# A nanobody against an archaeal riboflavin kinase

The surface covered by this nanobody was a patchwork of strands, loops and short helical stretches on riboflavin kinase from an unclassified Candidatus Bathyarchaeota archaeon. It offered aromatic rings and prolines among charged side chains and exposed backbone.

Target sequence: MREELRTNLLVVRGKVFTGSGEGGKFVRLLWFRRQVKEKLNFDPYPGTLNLFLEDEDAQSLMDLYGEGLGFKIKPKDGFCSGRLYRALIADAVHGAVIKPCIPNYPRNILEIIAPVHLRSFINLRDGDVVEVKIWFR

Starting nanobody: DVQLVESGGGLVQAGGSLRLSCAASGFTFSSYYMYWGRQAPGKGREWVSGINADGSLTAYASSVKGRFTISRDNAKNTLYLQMNNLKPEDTALYYCARWNSSKFLGSYWGQGTQVTVSS

All structures and binding effects here were computed, and none was measured. Numbering runs sequentially along each chain and follows no antibody scheme. Each variant was built on, and compared with, the best design so far, called the parent sequence.

## CDR3 and the edge of CDR2

A59L/F104M rendered the binder far less potent at binding in the predictions. In the parent sequence, Ala59 of CDR2 lay against target Phe52 and Asn108, and Phe104 of CDR3 against target Phe79. The variant could not be placed reliably. Either crowding by leucine or loss of the aromatic ring might have been responsible, and neither swap was kept.

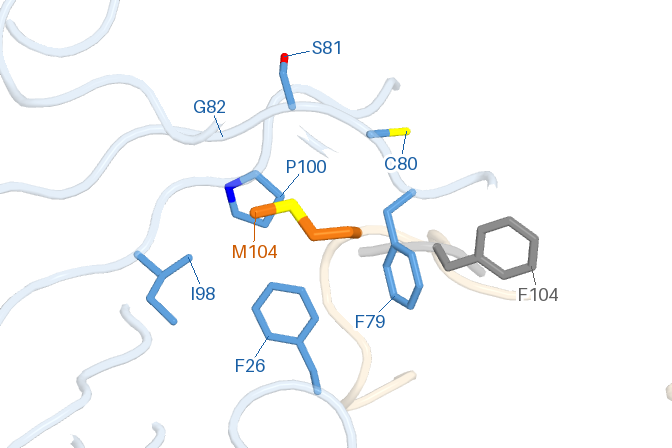
F104M near target Phe26, Phe79 and Pro100, with the old side chain gray, the new one orange and target residues blue. Dashes in these pictures mark polar contacts in a single prediction; only those that persist from model to model count as bonds in the text.

Compared with the parent sequence, the binder carrying K103G gained predicted affinity. Lys103 in CDR3 had rested on target Phe26, Phe79 and Pro100, whereas glycine only grazed the surface. Its neighbours gained, however: binder Trp99 formed a hydrogen bond to target Tyr105, the backbone of binder Ser102 formed one to target Glu111, and binder Phe104 reached target Ser81. Removing a long, charged chain from a hydrophobic patch probably let the loop settle. K103G was carried forward.

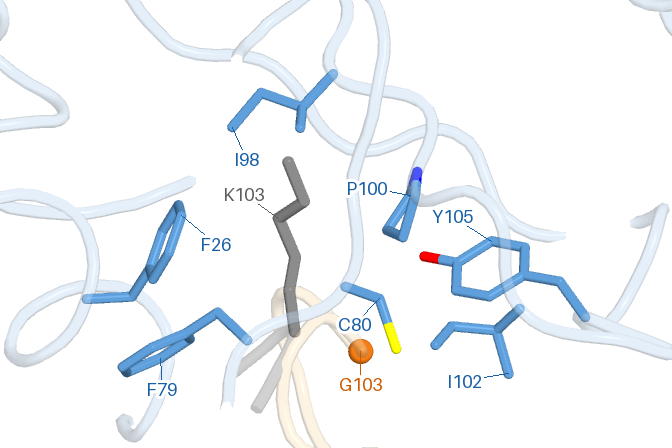
K103G beside target Phe26, Phe79 and Pro100.

G103R made the modelled interaction weaker than that of the new parent sequence. Where glycine had skimmed target Pro100, Ile102 and Glu111, arginine merely brushed target Glu22 and Phe79. Like lysine, it seemed to bring bulk and charge that this spot could not use, so glycine stayed.

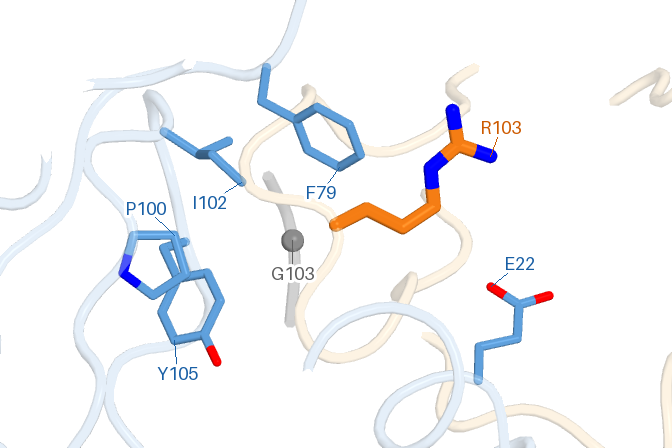
G103R with target Glu22, Phe79 and Pro100.

## Where CDR1 and CDR3 meet the target

The calculations indicated that Y33R strongly disfavored complex formation. Tyr33 in CDR1 had nestled among target Phe17, Phe52, Pro106 and Ile109 while hydrogen-bonding to target Asn108. Arginine gave no dependable binding mode and was dropped. A flexible cation was presumably a poor substitute for a ring in such nonpolar surroundings.

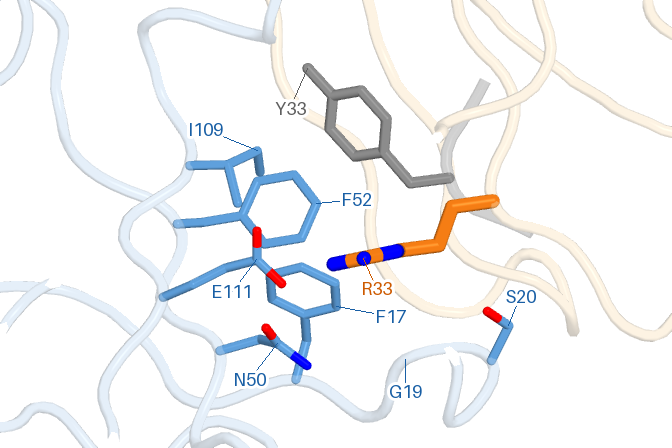
Y33R among target Phe17, Phe52 and Ile109.

The S101Y/F104W variant was predicted to associate far less readily than the parent sequence. Binder Ser101 had hydrogen-bonded to the backbone of target Gly23. Binder Phe104 had occupied a pocket that included target Phe26, Phe79, Ile98 and Pro100, with a main-chain hydrogen bond to target Cys80. Either enlargement could have overfilled its site, but no trustworthy complex emerged to show which. Both were discarded.

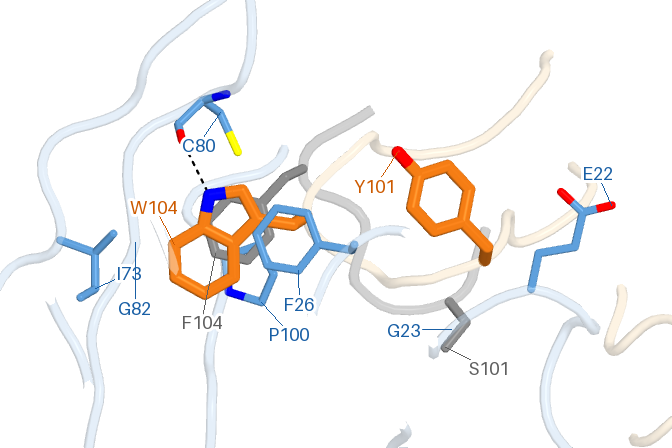
S101Y/F104W with target Gly23, Phe26, Cys80 and Pro100.

With Y33K, computed target engagement fell sharply. Lysine could not reproduce the flat face that Tyr33 presented to target Phe17, Phe52 and Pro106, and the binder's position became uncertain. This echoed the arginine result, and tyrosine remained.

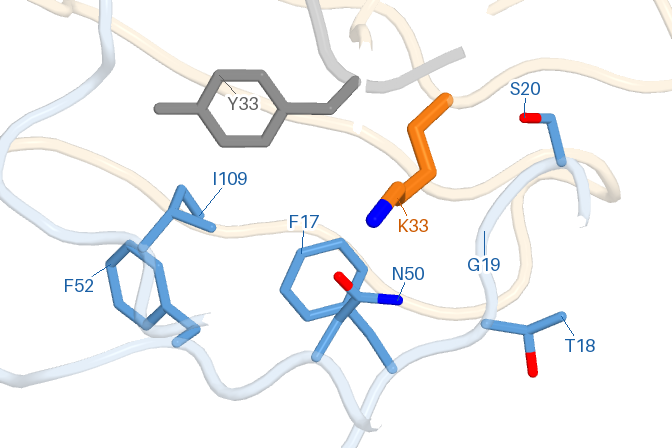
Y33K near target Phe17, Phe52 and Ile109.

W99Y/S101G left the binder less potent at binding in the model and was not retained. Trp99 in CDR3 had spanned target Phe17, Asn50, Tyr105, Pro106, Ile109 and Glu111. Tyrosine kept the packing against Pro106 and Ile109 and hydrogen-bonded to Glu111 instead of Tyr105. Binder Gly101, meanwhile, lost the serine's bond to target Gly23. The smaller ring, the missing hydroxyl or both could account for the decline.

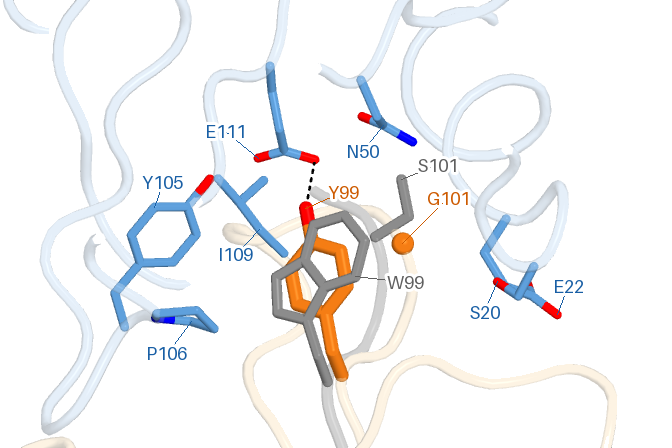
W99Y/S101G with target Tyr105, Pro106, Ile109 and Glu111.

Against the parent sequence, the binder carrying S31T/W99I showed a large loss of predicted affinity. Ser31 in CDR1 had made only glancing contact with target Gly19 and Ser20, while Trp99 was extensively engaged. Losing the broad indole and its bond to target Tyr105 was thus the likelier cause, although the swaps were not separated and the complex was too uncertain to inspect. Both were set aside.

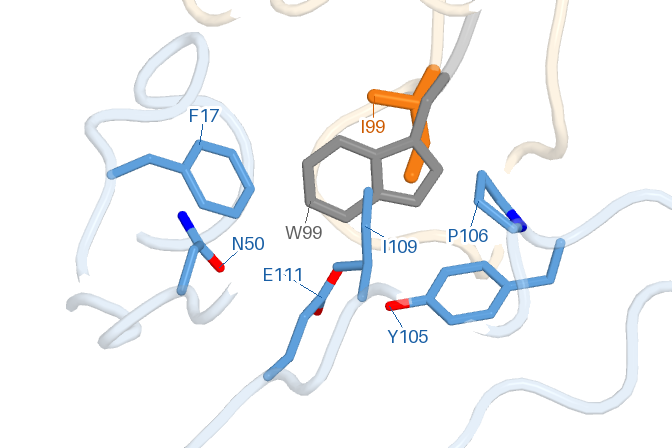
W99I among target Phe17, Tyr105 and Pro106.

## The middle of CDR3

S101L made the computed interaction much weaker, and serine was kept. Leucine has no hydroxyl to offer the backbone of target Gly23, and no convincing bound arrangement was found. Together with the tyrosine and glycine variants, this suggested a tight site suited to a small hydrogen-bonding side chain.

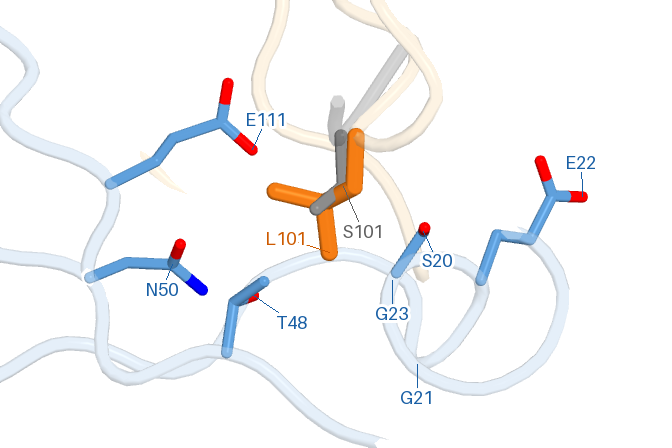
S101L beside target Glu22, Gly23 and Thr48.

According to the calculations, S102G/S107N favored complex formation. Binder Gly102 gave up the serine's packing against target Phe26 but preserved the backbone bond to target Glu111, and binder Ser101 gained a main-chain bond to target Gly23. Binder residue 107 made no lasting contact as either serine or asparagine. Glycine's flexibility may have helped the loop fit, but neither swap was tested alone. Both joined the parent sequence.

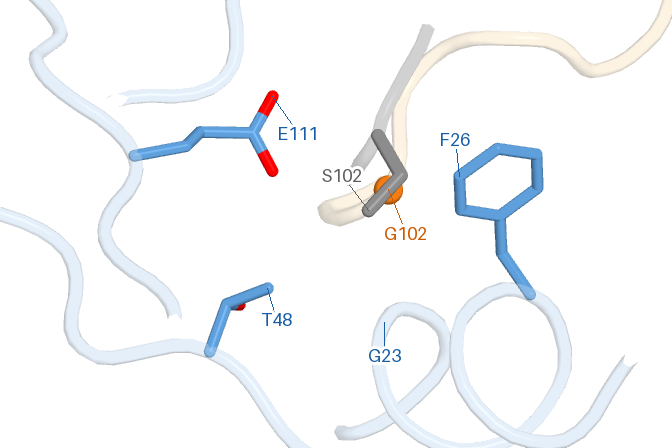
S102G with target Gly23, Phe26, Thr48 and Glu111.

## CDR2 and the target's phenylalanines

The N52F variant was expected to associate much less readily than the parent sequence. Binder Asn52 had leaned on target Phe52. The new ring reached target Phe17 as well, but binder Tyr33 lost its own contact with that residue. The added aromatic apparently competed with a better-placed one, and it was dropped.

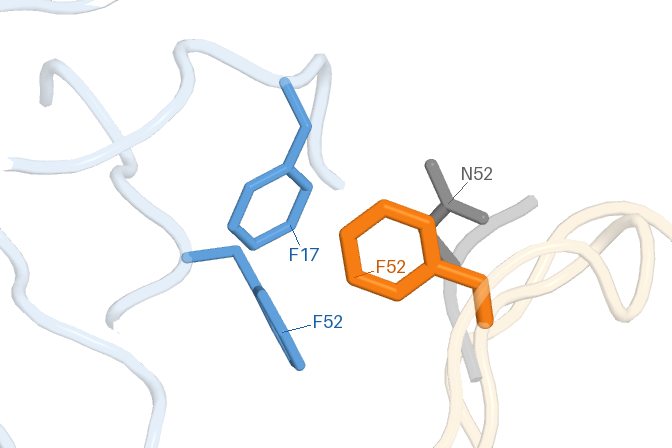
The binder's N52F swap beside target Phe17 and Phe52.

L57M improved predicted target engagement. Leucine had lain against target Lys15 and Phe52, and methionine kept both while adding target Phe17. Its unbranched, flexible chain could probably reach that ring without displacing binder Tyr33. The swap was carried forward.

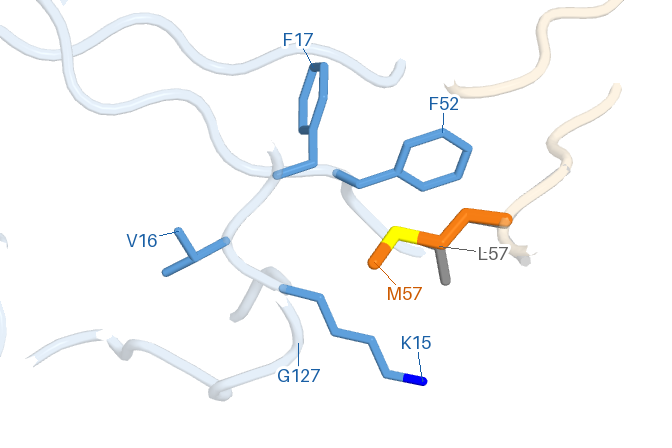
L57M near target Lys15, Phe17 and Phe52.

## CDR1 and the rim of the interface

Y33E rendered the binder far less potent in the binding predictions and was rejected. Of the tyrosine's contacts, glutamate retained only target Phe17. Farther away, binder Arg98 lost its salt bridge to target Glu22, and binder Phe104 lost contact with target Ile98. Since both signs of charge fared badly, the site appeared to need the tyrosine's neutral ring.

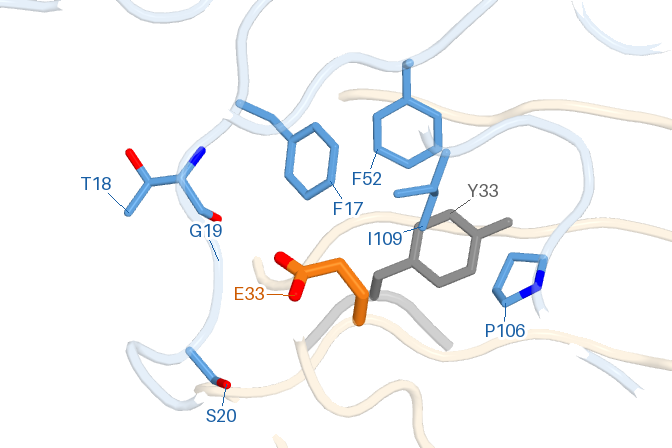
Y33E with target Phe17, Phe52, Pro106 and Ile109.

Compared with the parent sequence, the binder carrying S31L showed essentially no change in predicted affinity. Leucine, like serine, only brushed target Gly19 and Ser20, as would fit a tolerant position on the rim. Serine stayed.

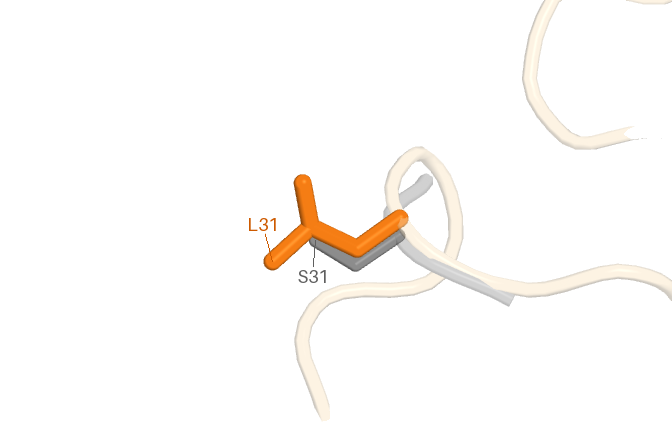
S31L, with no target residue close enough to be drawn.

S31G/G102D made the modelled interaction weaker and was not adopted. Binder Gly31 remained peripheral. Binder Asp102 traded the backbone bond to target Glu111 for packing against target Lys25 and Phe26 and hydrogen bonds to their backbone. Binder Trp99, Ser101 and Phe104 also gained contacts, so the contacts did not readily explain the loss. Partly burying a carboxylate may have been costly, though S31G could have contributed.

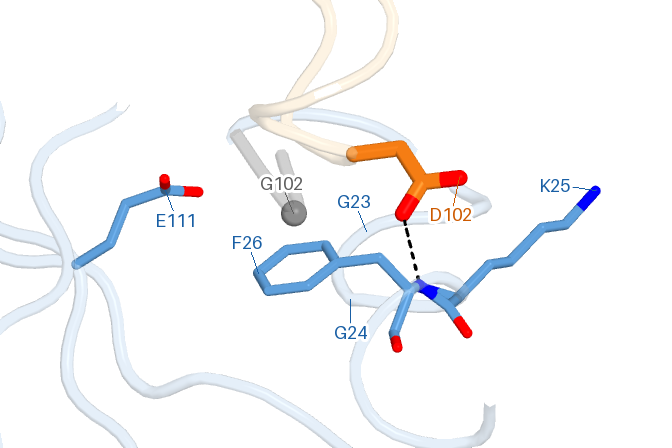
G102D beside target Lys25, Phe26 and Glu111.

## What this surface asks of a binder

The best design combined L57M/S102G/K103G/S107N and was predicted, with a confidently modelled interface, to bind far better than the starting nanobody.

Final sequence: DVQLVESGGGLVQAGGSLRLSCAASGFTFSSYYMYWGRQAPGKGREWVSGINADGSMTAYASSVKGRFTISRDNAKNTLYLQMNNLKPEDTALYYCARWNSGGFLGNYWGQGTQVTVSS

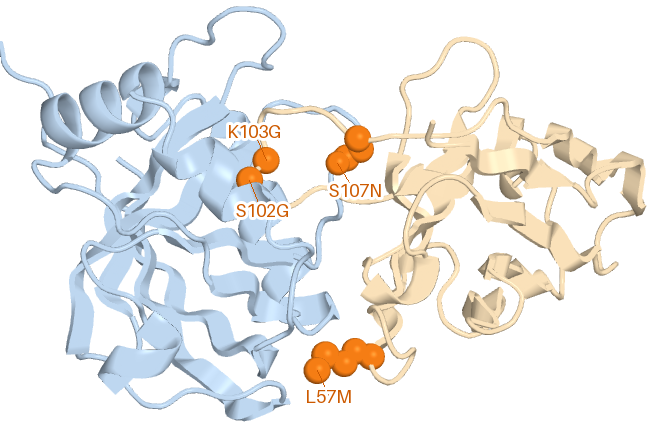
The whole final complex, with the target pale blue, the binder pale orange and side chains that differ from the start as orange spheres.

The predictions favored an interface carried by aromatic side chains. Binder Tyr33 and Trp99 covered the patch around target Phe17, Pro106 and Ile109, each adding a hydrogen bond, while binder Phe104 filled the pocket by target Phe26 and Phe79. The case was firmest for Tyr33, since the other two were changed only in paired swaps.

Around these anchors, the models preferred a small hydrogen-bonding serine at binder position 101, glycines at 102 and 103, and a flexible hydrophobic methionine at 57. They disfavored charge at 33, long cations at 103, bulk at 101 and a competing ring at 52. Added contacts were no guarantee of better predicted binding, and the favored designs kept the aromatic anchors seated and the middle of CDR3 compact.